The target is pyruvate formate-lyase 1-activating enzyme from Escherichia coli O6:H1. Its site combines a helical stretch (T61, Y62, R63, H64, F65, N67, A68 and S69) with loop residues S11, C12, T14, G19, I20 and G70, all taken from this sequence: SVIGRIHSFESCGTVDGPGIRFITFFQGCLMRCLYCHNRDTWDTHGGKEVTVEDLMKEVVTYRHFMNASGGGVTASGGEAILQAEFVRDWFRACKKEGIHTCLDTNGFVRRYDPVIDELLEVTDLVMLDLKQMNDEIHQNLVGVSNHRTLEFAKYLANKNVKVWIRYVVVPGWSDDDDSAHRLGEFTRDMGNVEKIELLPYHELGKHKWVAMGEEYKLDGVKPPKKETMERVKGILEQYGHKVMF

The starting design is a 70-residue minibinder: SEMLREQKRAAERLFDSGLSDEEFIRRFVEASLEIVEKARPDLEFDKEKFRREMSEYARELLEELKRRRQ

Predicted complex (target, then binder):
């Protein structure tokens, strides 16, 4: 059987999809986002090993809360798609139990092995992080090009997979009008975006960087003002999007 | 988890109160809704759907409790 590597799970999550969700935070990530709240999930060798059976024992105890609230399970963490075989098997088990499945991903897909389609077949919702449409800014903010993520976004659109977009507003990095207009147009052209969730940048993950002896490069950057969040929201709404923050 | 523990404690108290099946279900469902609202006051969800789905669960739970007392 396939073994998963997870950081943790949370049985009462919100903001990682609709309703009450059981969220598994998978270990490993290839992005190096300056604002990452889960810095401790980057190492692909960290975390702990689990089986699908281990997770399902926990998941089924919450099924009635999840189903009643319109919730389900969410695969999140660092980057769950790095363990696509395990996530596919987990989601298959969830679907057999009538449980809604959500994949929270940064979309950095290098190879489209058959497991990607198999995973998507058992995924009811993808929460896709689009972090910056300007690739130069994206490379500085995230540590990799946005090319693979944008390719994956189009792949999801071509398969008509239901998508929520998540966009973190970071003053000086992703709060400009041009970026918002580019995001609005791209996601409108996808055609499968149900809503866009805007998240204000916060320093909540800074302590993890300091604990690991690393510099927090966004030190001194304040959360965006409400006026900034409203401006970005207003621009995205011009493209017909449902936008929440 | 705390939500599961609170719900189970509520079920046991309600069952031990000698309520009719109908009243057990109604009170259990409302207690469950309160538990979610306390734990996640920011969560928006369809409360009528919640009541329907939780009522179905409550019926199953009630039958299990009856069997354990036989």
């Amino acid at each position: 059987s396939v073994i998963g590597r997870i950081h943790s799970f949370e049985s009462c999550g919100t903001v990682d999809g609709p309703g009450i969700r059981f969220i598994t935070f998978f270990q490993g990530c290839l992005m190096r986002c300056l604002y990452c709240h889960n810095r401790d999930t980057w190492d692909t060798h960290g975390g702990k090993e689990v089986t699908v059976e281990d997770l399902m024992k926990e998941v089924v105890t919450y099924r009635h809360f999840m189903n009643a609230s319109g919730g389900g399970v969410t695969a999140s963490g660092g980057e769950a798609i790095l363990q696509a075989e395990f996530v596919r098997d987990w989601f298959r088990a969830c679907k057999k139990e009538g449980i809604h499945t959500c994949l929270d991903t940064n979309g950095f897909v290098r190879r489209y092995d058959p497991v990607i389609d198999e995973l998507l077949e058992v995924t009811d919702l993808v929460m896709l992080d689009l972090k910056q449409m300007n690739d130069e800014i994206h490379q500085n903010l995230v540590g990799v090009s946005n090319h693979r993520t944008l390719e994956f976004a189009k792949y999801l659109a071509n398969k008509n997979v239901k998508v929520w977009i998540r966009y973190v507003v970071v003053p000086g990095w992703s709060d400009d009008d041009d970026s918002a207009h580019r995001l609005g147009e791209f996601t409108r052209d996808m055609g499968n975006v149900e809503k866009i969730e805007l998240l204000p940048y916060h320093e909540l993950g800074k302590h993890k960087w300091v604990a690991m002896g690393e510099e927090y490069k966004l030190d001194g950057v304040k959360p965006p003002k409400k006026e900034t969040m409203e401006r970005v929201k207003g621009i995205l709404e011009q493209y017909g999007h449902k936008v929440m923050f | 988890s705390e939500m599961l523990r609170e719900q189970k404690r509520a079920a046991e108290r309600l069952f031990d109160s000698g309520l009719s099946d109908e009243e057990f279900i109604r009170r259990f469902v409302e207690a469950s809704l309160e538990i979610v609202e306390k734990a996640r006051p920011d969560l928006e969800f369809d409360k009528e759907k919640f009541r329907r789905e939780m009522s179905e669960y409550a019926r199953e739970l009630l039958e299990e409790l009856k069997r354990r007392r036989q």

All structures and outcomes here are computed predictions, plausible but untested by experiment. Each variant is built on, and compared with, the best design so far, called the working design. Mutations always refer to the binder.

Problem 1. Binder M3, in helix 1, rests against target C12 and F65, while binder M54, in helix 3, meets target H64 and F65. What consequence does M3I/M54I have for predicted binding?

Solution. Predicted binding becomes much weaker, and the starting design stays. I3 only grazes target F65, and I54 touches target A68 instead. Isoleucine is hydrophobic but shorter than methionine and branched near the backbone, so it may reach the aromatic ring less well. Either mutation could be responsible.

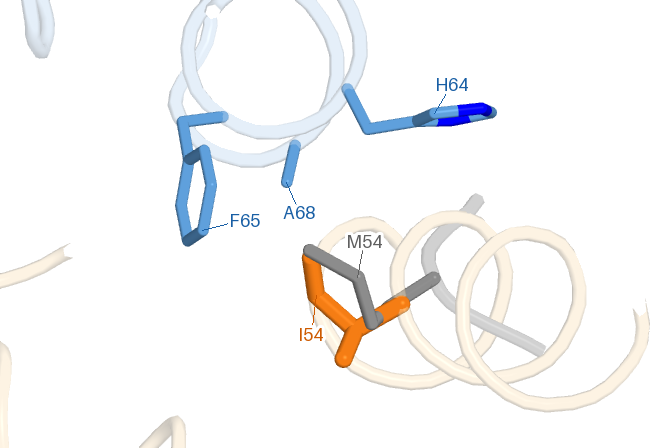
M54I is shown with target H64, F65 and A68, with the old side chain gray, the new one orange and target residues blue. Each close-up shows one of several predicted models, with close polar atoms joined by dashes; some don't hold up in repeat predictions, and the text doesn't count them.

Problem 2. In helix 1, binder M3 contacts target C12 and F65, and binder Q7 touches target F65 and hydrogen-bonds to target H64. Is M3S/Q7F expected to impair binding?

Solution. Yes, predicted binding is severely impaired, and the variant is dropped. The pose shifts, with S3 making no lasting contact. F7 still meets target F65, but its side chain cannot form the hydrogen bond. The added ring apparently fails to make up for what is removed.

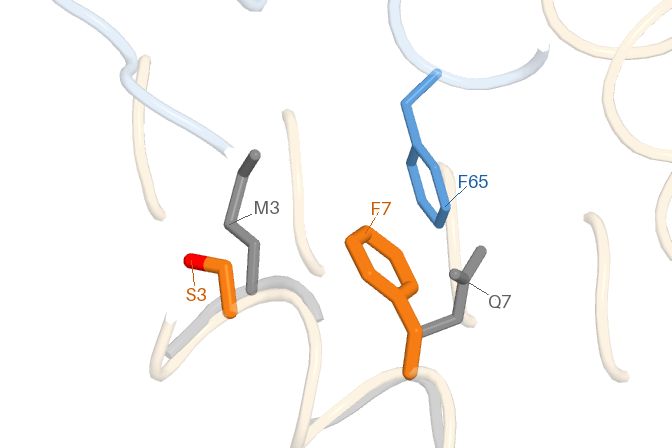
M3S/Q7F is shown with target F65, the old binder overlaid on the new pose.

Problem 3. In helix 3, binder E53 lies against target A68, while binder E60 has no stable target contact. Predicted gain, loss or no change from E53G/E60K?

Solution. Essentially no change is predicted, so the starting design remains. G53 only brushes target A68, and K60 finds no partner. Elsewhere, binder R40 gains a salt bridge to target E10, while hydrogen bonds to target Y62 and N67 disappear. These changes may offset each other.

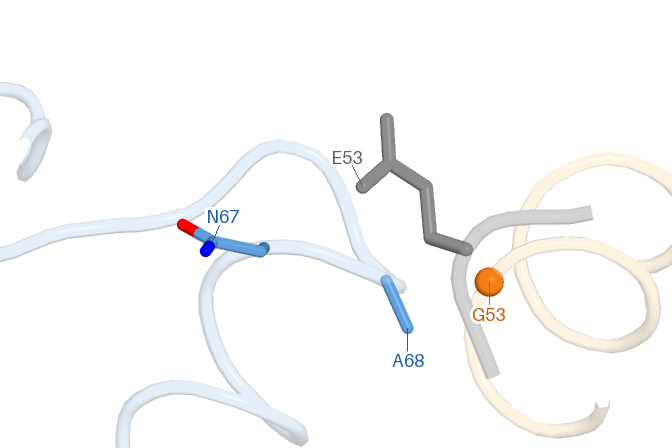
E53G is shown with target N67 and A68.

Problem 4. At the binder's N-terminus, S1 touches and hydrogen-bonds to target Y62. Binder K38, in helix 2, has no lasting contact, and binder F50, in helix 3, meets target A68. If we introduce S1D/K38R/F50W, what happens to predicted binding?

Solution. Predicted binding increases, and this becomes the working design. D1 keeps the hydrogen bond, R38 stays unengaged, and W50 spreads across target I20, F65, A68 and S69. The larger ring plausibly helps by spanning the target's loop and helix, although its effect is not isolated.

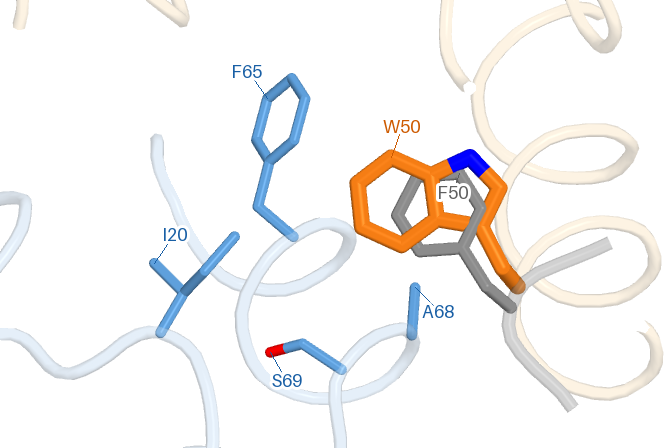
F50W is shown with target I20, F65, A68 and S69.

Problem 5. Binder R40, in a loop, touches target T14, and binder Y57, in helix 3, lies against target H64 and F65. What consequence does R40N/Y57Q have for modelled binding?

Solution. Modelled binding becomes much weaker, and the variant is discarded. The binder cannot be placed reliably, so there are no new contacts to interpret. Trading a long side chain and an aromatic ring for smaller amides may remove too much packing surface.

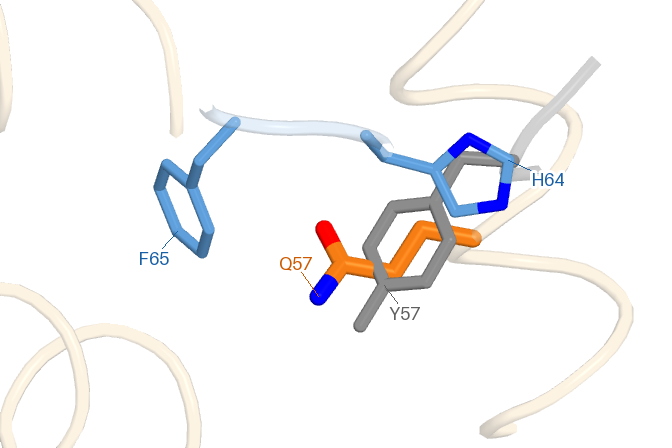
Y57Q is shown with target H64 and F65.

Problem 6. In helix 3, binder K49 hydrogen-bonds to the backbone of target N67, and binder Y57 contacts target H64 and F65. Does K49R/Y57A impair predicted binding?

Solution. Yes, predicted binding is greatly impaired, and the working design stands. R49 preserves the backbone bond, while A57 reaches target H64 but not F65. Binder M54 also loses target F65. Poorer coverage of that ring is a likely cause, though the arginine may contribute.

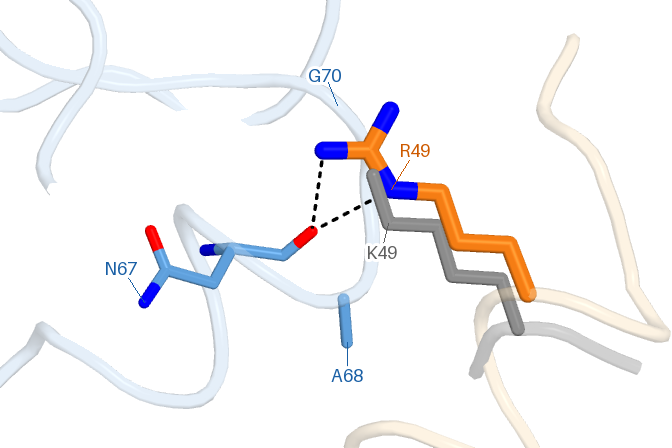
K49R is shown with target N67, A68 and G70.

Problem 7. Binder D21, in helix 2, has no persistent contact, whereas binder Y57 leans on target H64 and F65. Gain, loss or no change in computed binding from D21R/Y57A?

Solution. A loss is computed, and neither mutation is kept. R21 remains unengaged, and A57 again misses target F65. The decline is milder than with K49R/Y57A, suggesting that the missing tyrosine hurts and that the accompanying mutation also matters.

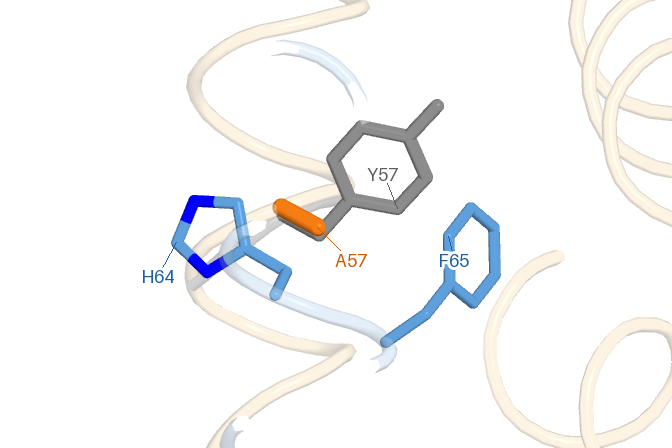
Y57A is shown with target H64 and F65.

Problem 8. Binder L4, in helix 1, sits against target Y62 and F65, and binder loop residue R40 touches target T14. Suppose we make L4M/R40L. What is binding expected to do?

Solution. Binding is expected to increase, and the variant becomes the working design. M4 keeps the same partners, while L40 touches target I20 as well as T14. Leucine may suit this largely nonpolar patch better than charged arginine, but the two mutations cannot be credited separately.

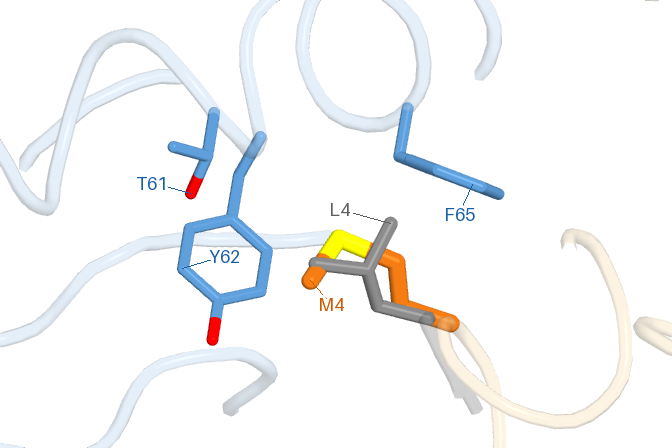
L4M is shown with target T61, Y62 and F65.

Problem 9. Binder M4 contacts target Y62 and F65, and binder M54 also meets target F65. What consequence does M4Y/M54V have for predicted binding?

Solution. Little or none is predicted, so the working design is retained. Y4 keeps both aromatic partners, adds target S11 and C12, and hydrogen-bonds to the backbone of that serine. V54 only skims target F65 and A68. The tyrosine's wider reach may compensate for the shorter valine.

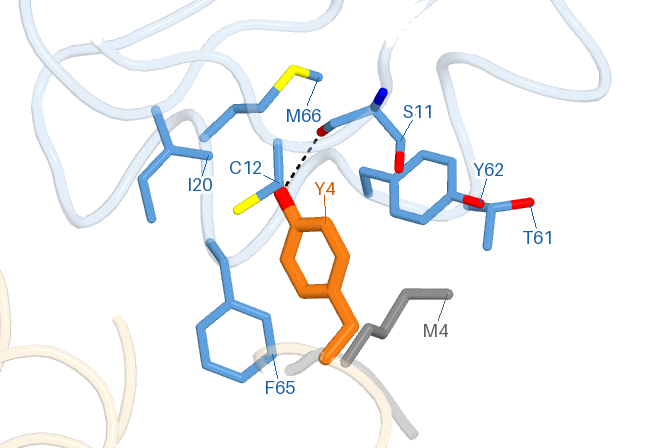
M4Y is shown with target S11, C12, I20, T61, Y62, F65 and M66.

Problem 10. Binder Q7 touches target F65, binder K49 grazes target N67, A68 and G70, and binder Y57 covers target H64 and F65. Does Q7N/K49R/Y57A impair modelled binding?

Solution. Yes, modelled binding is impaired, and the variant is set aside. N7 retains target F65, and R49 touches target A68 and bonds to the backbone of target N67. A57 keeps only target H64. Even a new salt bridge from binder E60 to target R63 seems unable to repay the lost aromatic packing.

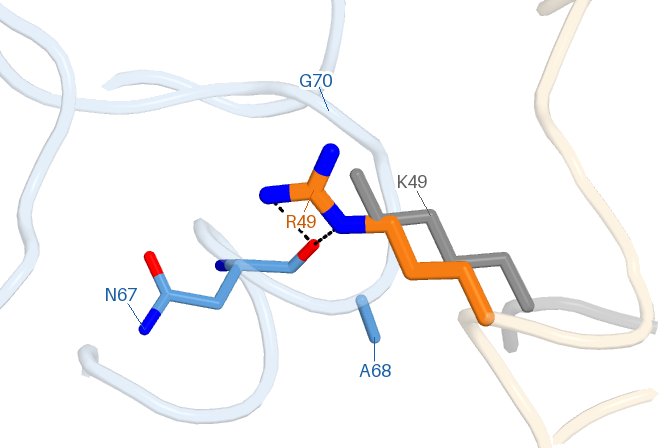
K49R is shown with target N67, A68 and G70.

Problem 11. Binder K49 lightly brushes target N67, A68 and G70, while binder M54 rests on target F65. Predicted gain, loss or no change from K49R/M54S?

Solution. A large loss is predicted, and the working design stays. R49 bonds to the backbone of target N67 and touches target G70, but S54 leaves target F65 and scarcely reaches target A68. Small, polar serine probably suits this hydrophobic spot poorly, although K49R may share the blame.

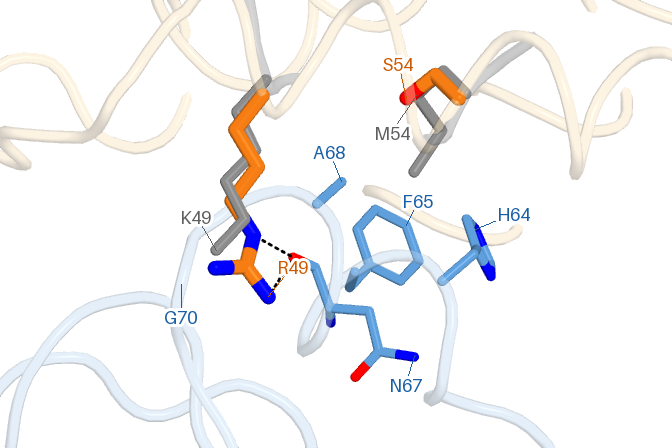
K49R/M54S is shown with target H64, F65, N67, A68 and G70.

Problem 12. Binder M4 lies against target Y62 and F65, and binder A39, in helix 2, has no stable contact. If we introduce M4L/A39L, what happens to computed binding?

Solution. Computed binding increases, and both mutations enter the working design. The restored L4 contacts target T61, Y62 and F65, and binder M3 regains target C12. Helix 1 may be seated more snugly. L39 has no regular target partner, so the contacts do not explain any part it plays.

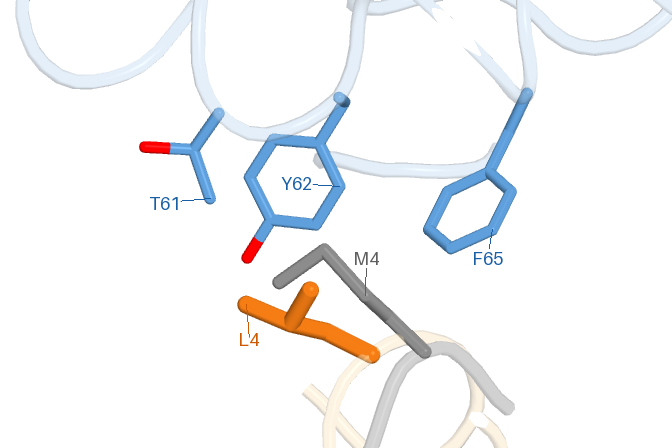
M4L is shown with target T61, Y62 and F65.

Problem 13. Binder L4 meets target T61, Y62 and F65, and binder loop residue F45 touches target S69. What consequence does L4Y/F45T have for predicted binding?

Solution. Predicted binding is about the same, and the variant is not adopted. The pose, however, is different. Y4 now lies among target V15, G17, W164, E197 and M244, hydrogen-bonding to the glutamate, while T45 holds no lasting contact. This result therefore says little about how the original interface tolerates these mutations.

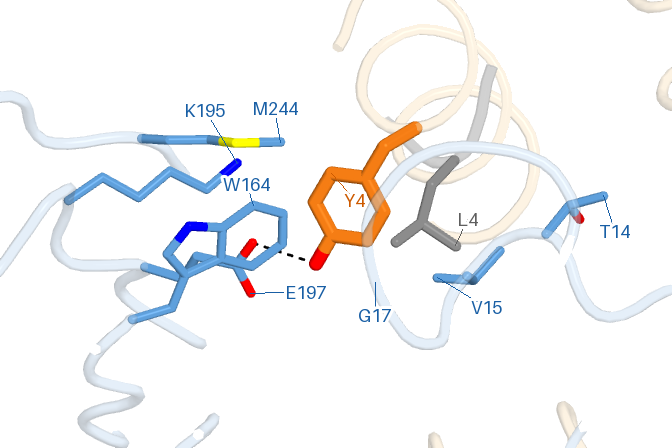
L4Y is shown with target V15, G17, W164, E197 and M244, the old binder overlaid on the new pose.

Problem 14. Binder D1 hydrogen-bonds to target S11 and touches both it and target Y62, while binder Y57 contacts target H64 and F65. Is D1S/Y57G expected to impair binding?

Solution. Yes, weaker binding is expected, and the working design is kept. S1 only grazes target S11, C12 and Y62, and G57 hardly reaches target H64. The lost hydrogen bond, the missing ring and glycine's tendency to loosen helices could each contribute.

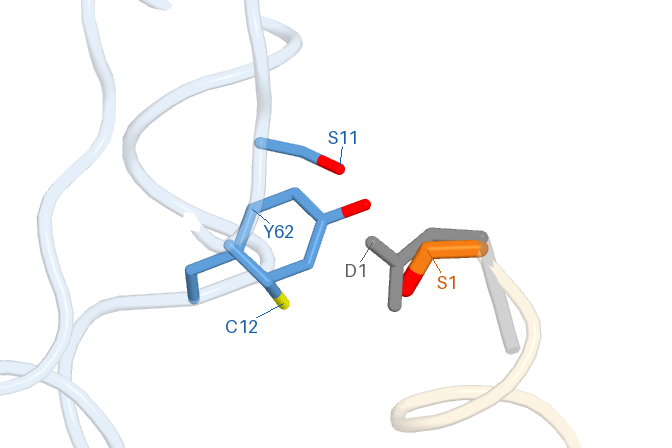
D1S is shown with target S11, C12 and Y62.

Problem 15. In helix 3, binder E53 hydrogen-bonds to target H64 and lies against target H64, N67 and A68, while binder K66 has no persistent contact. Gain, loss or no change in modelled binding from E53Y/K66R?

Solution. Modelled binding is roughly unchanged, and neither mutation is carried forward. Y53 keeps target N67 and A68 but loses target H64, and binder R66 stays unengaged. The glutamate's hydrogen bond appears dispensable.

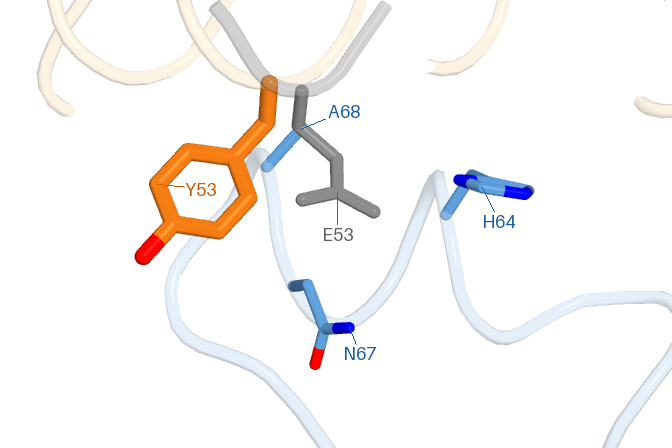
E53Y is shown with target H64, N67 and A68.

The best design overall is variant 12, which carries S1D/K38R/A39L/R40L/F50W. It has a confidently modelled interface and is predicted to bind far better than the start. Its sequence is: DEMLREQKRAAERLFDSGLSDEEFIRRFVEASLEIVERLLPDLEFDKEKWRREMSEYARELLEELKRRRQ

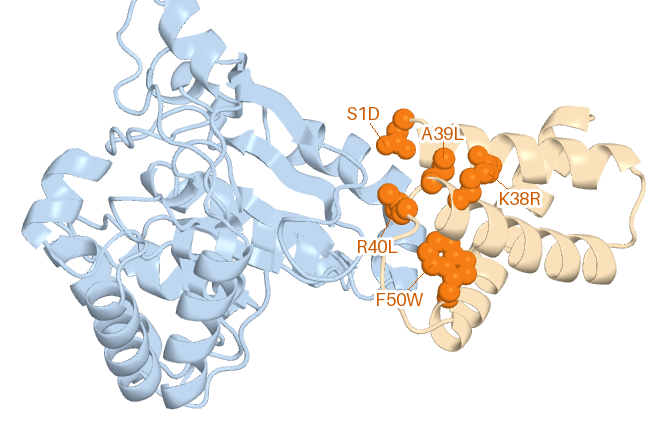
The final complex is shown with the target pale blue, the binder pale orange and side chains that differ from the start as orange spheres.

The predictions favor a binder that surrounds target F65 and its neighbours with sizeable hydrophobic side chains: M3 and L4 from helix 1, and M54 and Y57 from helix 3. They also favor leucine at binder position 40 and tryptophan at 50, both reaching target I20, though each arrives alongside other mutations. Polar contacts complete the interface, from binder D1 to target S11 and from binder E60 to target R63 and H64. Binder position 53 appears tolerant.

The predictions argue against shortening the side chains around target F65. Every variant that replaces binder M3 or Y57 fares worse, as do those replacing M54, except when valine comes with tyrosine at position 4. Extra polar contacts, such as the backbone bond from binder R49, do not appear to substitute for that packing.